Substitutions in a minibinder designed against TusB

The target is the bacterial protein TusB.

Target sequence: MLYTVGRSPYQCDFNVIFNLLASGDDILFIQDGVLAGIDGNCYLPALMNHGVTLYVLKEDIEARGLAGQISDKVQVIDYTDFVNLTVKHHQQFAW

Starting binder sequence: HNYNIKAENLEELAELLKEVIKDFEKEGKDKESKEEFAESLAEFFLVARSFVEKGKESESRFEGLADAIFFVAEHYLGEEELEEFYYLIQ

Co-folded model of the target and the binder:
């Protein structure tokens, strides 16, 4: 499944999403959700342990001035990569 | 009508959409280019929706691609072109 996360970990309870994750799922952080990709974020280790791949949208990190602060565990992608993720999965869920 | 975009499924549509996004990013982003881009994005949206209406694709897969189209439109279009985009897709 593709999960798109548009709210920061300070605005919502990420522990709910942990119960839904399966190996091979993708999480794309967009809008304020890109704050979850900051290096040292306490949710990153738990997310990595679920066998999921983590992405942030480049355009959203640039708009917020975060380009130097994103963890190396999170892949930075552009709009064309975003398009690919939406068709890779049979289901998407927006948080 | 769906004659301008020759895609039979969301994967083919996505490949064409990626090319249109890349071409727009290379061009000058003047008002005329943004107007053309808005019309193209709306066309991709309507074609994607038609696949759901025809029973070819799931609502969830369409909503995923539609969200990507919305983010692209909101990032690149000015206020007038964005209003046109939303008018065209209703």
């Amino acid at each position: 499944m593709l999960y798109t996360v548009g709210r920061s970990p300070y605005q919502c309870d990420f522990n709910v999403i942990f119960n839904l994750l399966a190996s091979g799922d993708d999480i794309l952080f967009i809008q304020d959700g890109v704050l979850a990709g900051i290096d040292g974020n306490c949710y990153l280790p738990a997310l990595m342990n679920h066998g999921v791949t983590l992405y942030v949208l480049k355009e959203d990190i640039e708009a917020r001035g975060l380009a130097g602060q994103i963890s190396d565990k999170v892949q930075v992608i552009d709009y064309t990569d975003f398009v690919n993720l939406t068709v890779k999965h049979h289901q998407q869920f927006a948080w | 009508h769906n004659y301008n975009i020759k895609a039979e499924n969301l994967e083919e549509l996505a490949e064409l959409l990626k090319e249109v996004i890349k071409d727009f990013e290379k061009e000058g982003k003047d008002k005329e280019s943004k107007e053309e881009f808005a019309e193209s994005l709306a066309e991709f949206f309507l074609v994607a929706r038609s696949f759901v209406e025809k029973g070819k694709e799931s609502e969830s897969r369409f909503e995923g691609l539609a969200d990507a189209i919305f983010f692209v439109a909101e990032h690149y279009l000015g206020e007038e072109e964005l209003e046109e985009f939303y008018y065209l897709i209703q």

All structures and outcomes described here are computed predictions, and none has been measured in an experiment.

The first mutant is R61E. In the starting design, R61 on binder helix 3 donates hydrogen bonds to the backbone of target V87 and H89 and rests against target H90. The mutant is predicted to bind far worse and is not kept. It cannot be placed reliably on TusB, so its contacts are unknown. Backbone carbonyls need a hydrogen-bond donor, and glutamate probably fails here because it offers them only a negative charge.

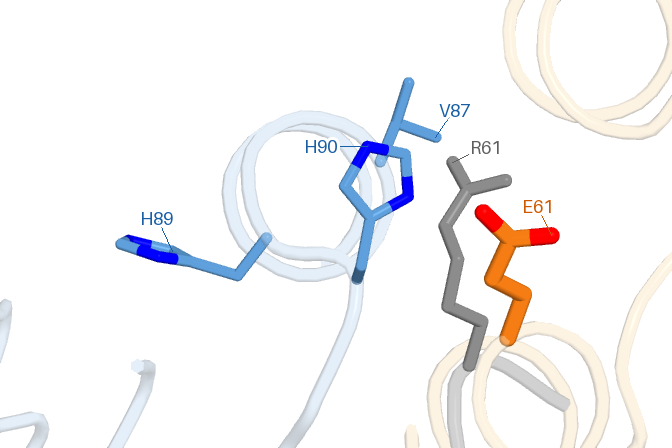
R61E beside target V87, H89 and H90, with the old side chain in gray, the new one in orange and target residues in blue. The close-ups each come from a single predicted structure, whose polar contacts are dashed; only those that persist from model to model count as bonds in the text.

F71M replaces a helix 3 phenylalanine that lies against target I30, Q31, Y79 and F82. The mutant comes out ahead in the prediction and becomes the working design, the reference for further substitutions. M71 retains the contacts with target I30 and F82 and gives up the others. A flexible, slimmer side chain may fit this largely hydrophobic patch more comfortably than a rigid ring.

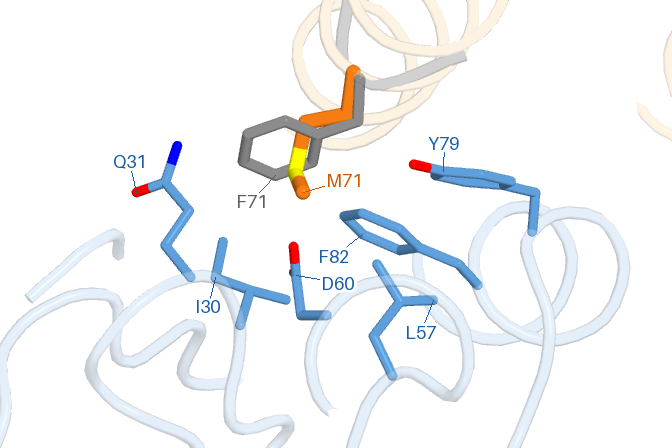
F71M among target I30, Q31, L57, D60, Y79 and F82.

R61I puts a branched hydrocarbon in place of the arginine that bonds to the backbone of target V87 and H89. The result is a poorer predicted binder, and R61 stays. I61 lies against target V87 and H90 but makes neither hydrogen bond, which suggests that nonpolar contact alone cannot replace the polar interactions at the end of this target helix.

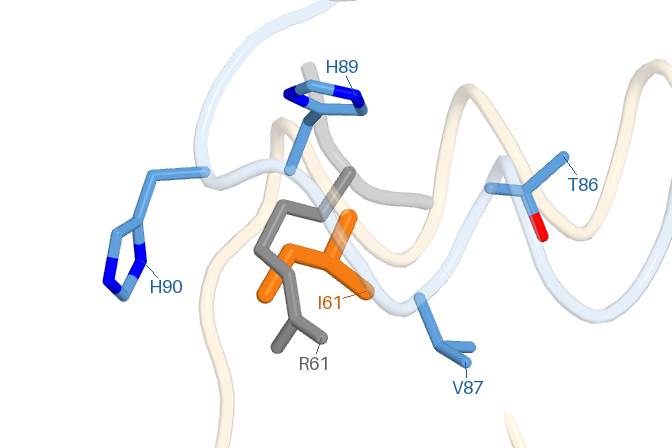
R61I with target T86, V87, H89 and H90.

In E11A+E63R+Y76F, the outgoing E11 contacts target V87, E63 grazes target Q92, and Y76 leans on target Y79. The combination is computed to be unfavorable and is dropped. A11 scarcely reaches target V87, whereas R63 and F76 keep much the same contacts as their predecessors. Reduced packing at binder position 11 is a possible cause, although the substitutions are not tested separately.

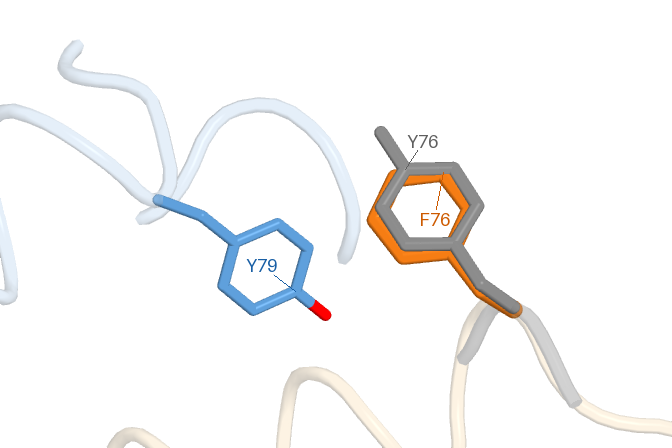
Y76F next to target Y79.

S58R alters a binder loop residue that only brushes target H90. It is predicted to be neutral, and the working design is unchanged. R58 finds no lasting partner on the target, while binder S60 shifts its hydrogen bond from the backbone of target Q92 to that of H90. Trading one such bond for another plausibly makes little difference.

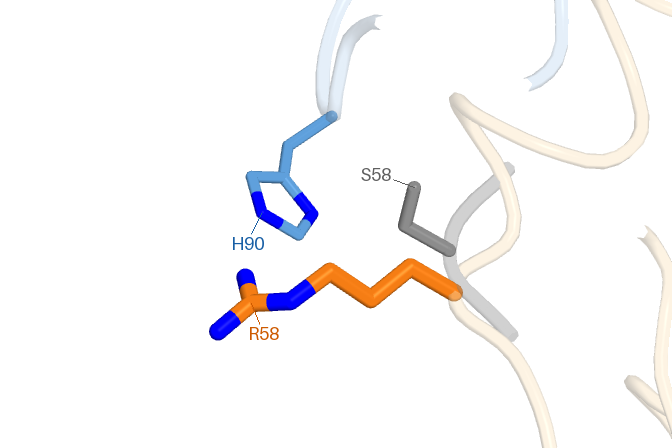
S58R near target H90.

G64D adds an acidic side chain to helix 3, where the glycine makes only slight contact with target T86 and Q92. This mutant falls far behind in the prediction and is discarded. No dependable bound arrangement emerges. One interpretation is that glycine lets the helix approach the target closely, leaving little room for a side chain, particularly a charged one.

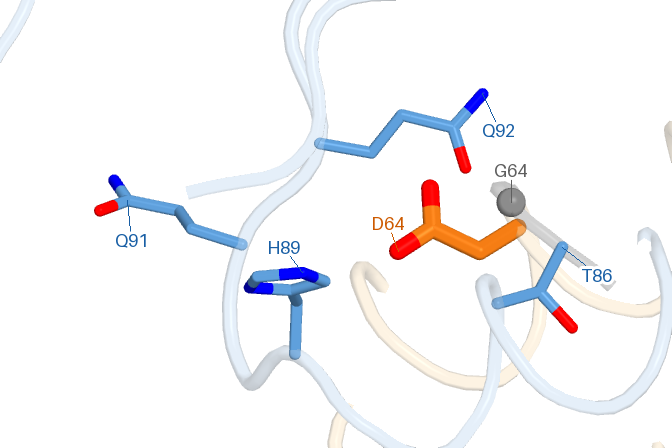
G64D with target T86, H89, Q91 and Q92.

On binder helix 1, A14Y exchanges an alanine that sits against target V87 for a large aromatic residue. The substitution is predicted to be strongly deleterious, so A14 is retained. The mutant's position on the target is uncertain, but a space suited to a methyl group is probably too tight for a tyrosine ring.

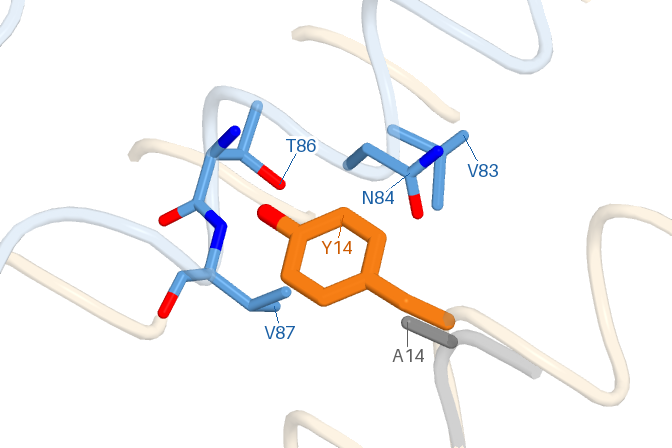
A14Y laid onto the pose of the earlier design, with target V83, N84, T86 and V87.

M71V shortens the binder side chain that meets target I30 and F82. The mutant is predicted to bind about as well as the working design, which keeps M71. V71 contacts target Y79 and F82, binder H75 gains a hydrogen bond to target Y79, and binder I21 loses its contact with target T80. These changes may offset one another. Together with F71M, the result suggests that the site accepts different nonpolar residues smaller than phenylalanine.

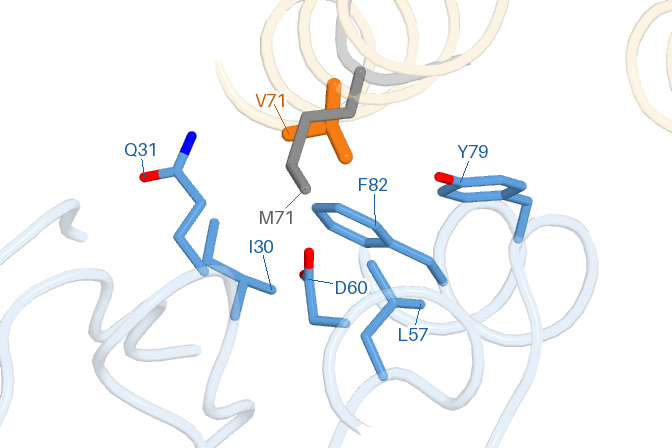
M71V among target I30, Q31, L57, D60, Y79 and F82.

I21L+A68S+Y76F changes residues that rest on target T80, F82 and Y79, respectively. This is a much poorer predicted binder and is set aside. Its modelled complex is too uncertain to yield contacts. Placing a serine hydroxyl against the hydrophobic target F82 could be costly, but I21L may also contribute, as may Y76F, which appears in an earlier unfavorable combination.

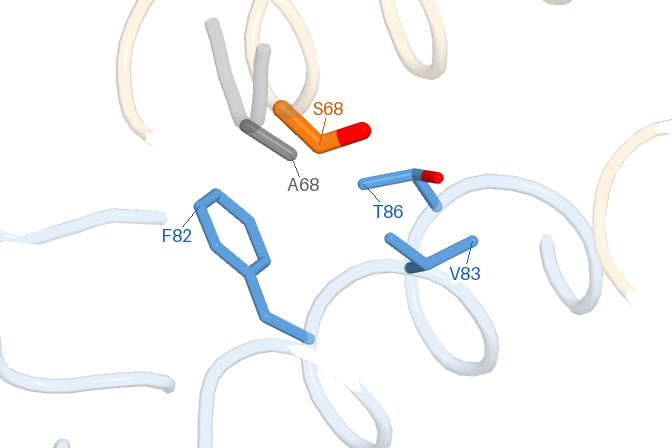
A68S with target F82, V83 and T86.

K22E+R61K+M71L involves K22, which contacts target T80; R61, which engages target V87, H89 and H90; and M71, which meets target I30 and F82. The set is computed to be highly unfavorable and is not adopted. The binder has no well-defined placement on the target. Loss of arginine is a reasonable suspect given R61E and R61I, since lysine keeps the charge but lacks the broad guanidinium group that can bridge carbonyls. The effects of the other substitutions cannot be separated from it.

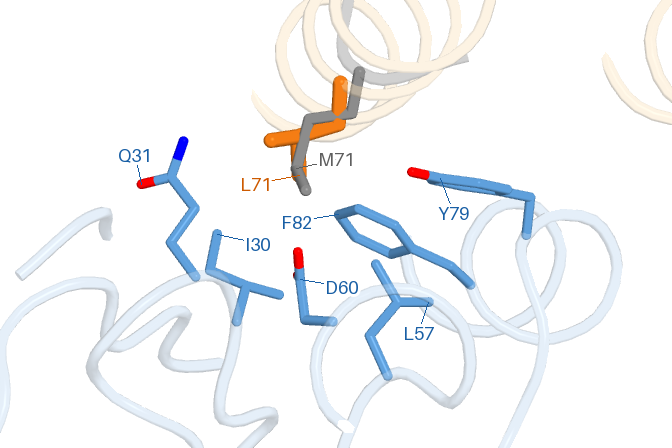
M71L among target I30, Q31, L57, D60, Y79 and F82.

L10Y replaces a helix 1 leucine that just reaches target V87. The substitution is predicted to be beneficial and joins F71M in the working design. Y10 itself still touches target V87 only lightly, while binder R61 gains packing against that valine and binder A14 loses it. A small adjustment around the valine may be responsible, but the contacts offer no clear explanation.

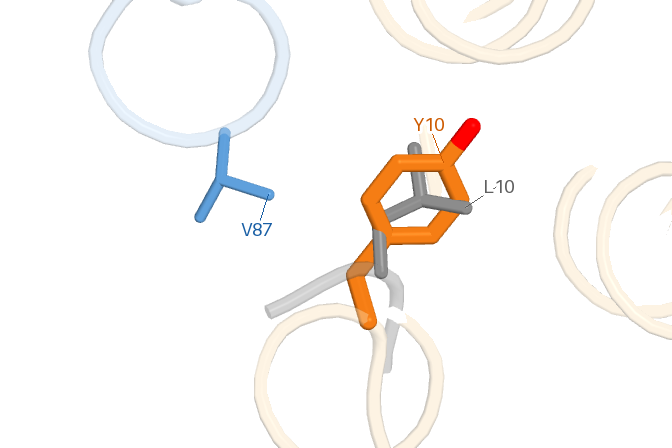
L10Y near target V87.

In S58R+D67L+F70E, the original S58 skims target H90, D67 makes marginal contact with target F82 and Q92, and F70 has no persistent target contact. The mutant is a better predicted binder, and all three substitutions are carried forward. L67 settles against target I30 and F82, R58 now lies on target H90, and E70 remains off the interface. Binder S60 loses its hydrogen bond to the backbone of target Q92. Replacing a carboxylate with leucine beside a hydrophobic patch is a plausible source of the gain, especially as S58R alone is neutral in the earlier prediction, but no mutant isolates D67L.

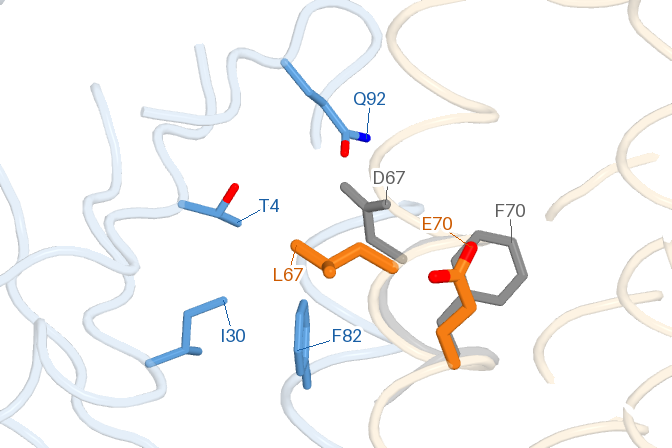
D67L+F70E with target T4, I30, F82 and Q92.

Q90N shortens the binder's C-terminal residue, which has no stable contact with TusB. Predicted binding is essentially unchanged, and the substitution is not kept. N90 likewise stays clear of the target, so a conservative exchange here presumably has little to act on.

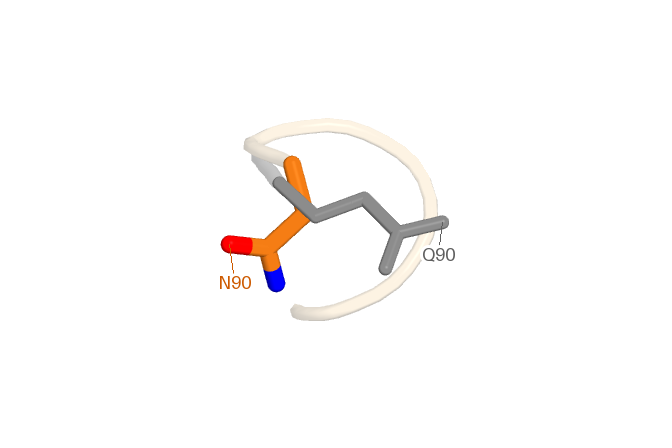
Q90N, with no target residue near enough to be drawn.

E57S+R61W+G64L alters E57, a loop residue without a regular target partner; R61, which bonds to the backbone of target V87 and lies against V87 and H90; and G64, which lightly touches target F82, T86 and Q92. In the prediction this mutant comes out far behind, leaving the working design as it is. S57 remains out of contact, W61 rests on target H90 and bonds to its backbone, and L64 reaches target L2, T4, F82, T86 and Q92. Binder Y10 also gains packing and hydrogen bonding with target T86. The added contacts do not account for the outcome. Removing R61 and filling the space at G64 may outweigh them, in line with the single substitutions at both positions.

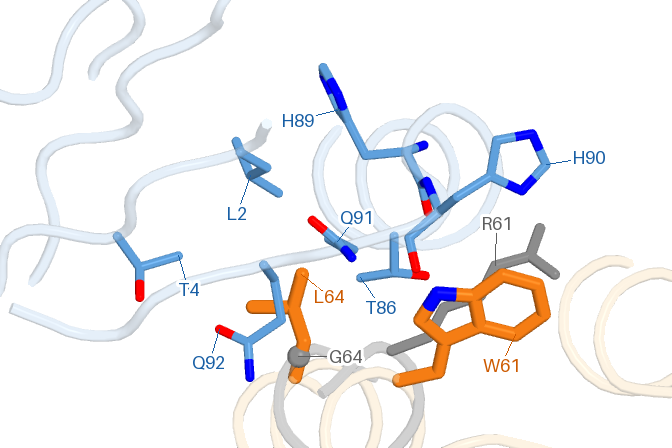
R61W+G64L with target L2, T4, T86, H89, H90, Q91 and Q92.

D23E+E35R+S50D changes one residue on binder helix 1 and two on helix 2, none in sustained contact with the target. The mutant is predicted to bind better and becomes the working design. The new residues also lie off the interface, although binder A14 regains its packing against target V87. Direct contacts do not explain the gain, which might arise from altered helix stability or charge distribution.

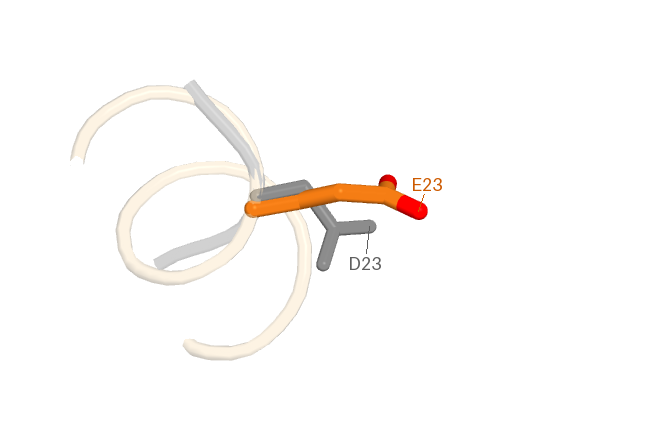
D23E, with no target residue close enough to be shown.

In E15K+L65R+A68L, the outgoing E15 grazes target N84, L65 makes slight contact with target V83 and T86, and A68 sits against target F82. The combination is predicted to be deleterious and is not retained. K15 has no lasting target contact, R65 bonds to the backbone of target T86, and L68 meets target Y79, V83 and F82. Binder Y10 and M71 gain interactions with target T86 and Y79, respectively. However, binder A14 and R61 lose their packing on target V87, and binder L67 loses target F82. The larger side chains may shift helix 3, creating new contacts at the expense of more useful ones.

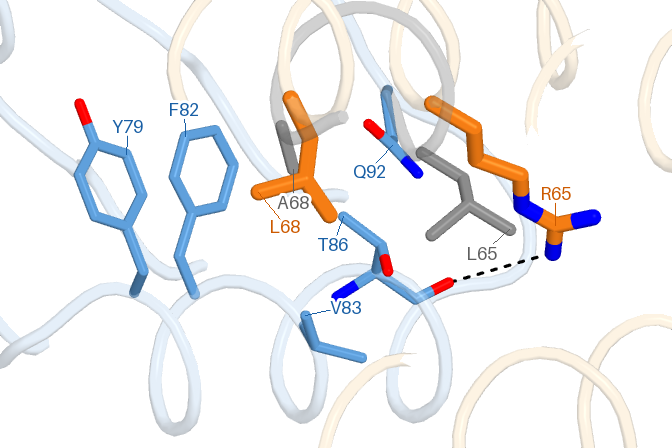
L65R+A68L with target Y79, F82, V83, T86 and Q92.

A68P+M71A+Y76R lies entirely on helix 3, where A68 contacts target F82, M71 contacts target I30 and F82, and Y76 contacts target Y79. The mutant is computed to be very unfavorable and is discarded. P68 lies against target F82, V83 and T86, A71 hardly reaches target Y79 and F82, and R76 forms a salt bridge with target E59. Binder H75 gains a hydrogen bond to target D60, binder E25 is no longer near the like-charged target E59, binder I21 moves from target T80 to Y79, and binder A14 loses target V87. The polar gains probably cannot compensate for a proline within the helix and reduced hydrophobic packing at position 71, though the individual effects are unresolved.

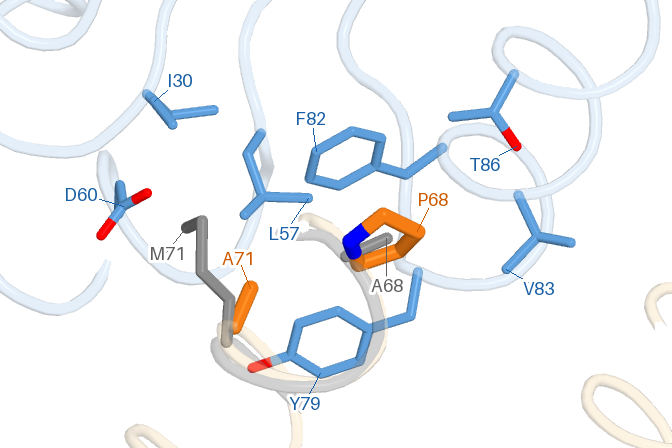
A68P+M71A with target I30, L57, D60, Y79, F82, V83 and T86.

The best design overall carries L10Y+D23E+E35R+S50D+S58R+D67L+F70E+F71M. It is a far better predicted binder than the starting design, and its interface is modelled with confidence.

Final binder sequence: HNYNIKAENYEELAELLKEVIKEFEKEGKDKESKREFAESLAEFFLVARDFVEKGKERESRFEGLALAIEMVAEHYLGEEELEEFYYLIQ

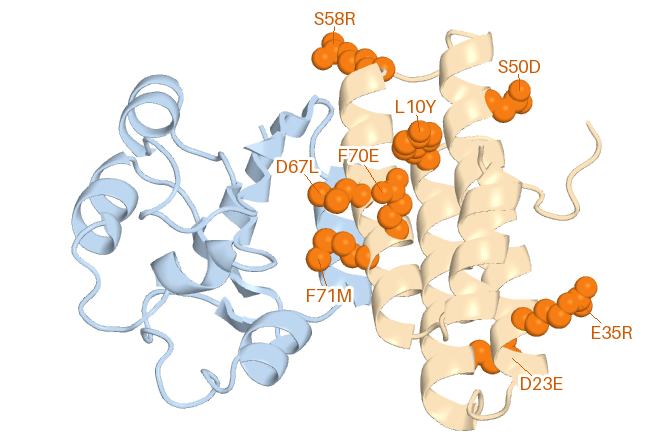
The whole final complex, with the target in pale blue, the binder in pale orange and side chains that differ from the start as orange spheres.

Overall, the predictions favor a binder that lays helices 1 and 3 against the target helix spanning Y79 to V87 and covers the adjacent hydrophobic patch with medium-sized nonpolar side chains. In the final complex, binder L67 meets target T4 and F82, and binder M71 meets target I30 and F82. Valine serves about equally well at position 71, while phenylalanine trails methionine. Binder V72, H75 and Y76 gather around target Y79. On helix 1, Y10 and A14 contact target V87, L17 contacts target V83, I21 and K22 contact target T80, and K18 forms a hydrogen bond with target N84, although several of these binder positions are never varied alone.

At the neighboring target loop, the predictions favor arginine at binder position 61, where it bonds to the backbone of target V87 and H89. They also favor small residues where the helices approach the target: alanine at 14, glycine at 64, whose backbone bonds to target Q92, and, on the evidence of combined substitutions only, alanine at 68. The changes to avoid are replacing R61, adding bulk at 14 or a charged or large side chain at 64, and probably placing proline within helix 3. Extra hydrogen bonds or a salt bridge do not ensure better predicted binding when these features are disturbed.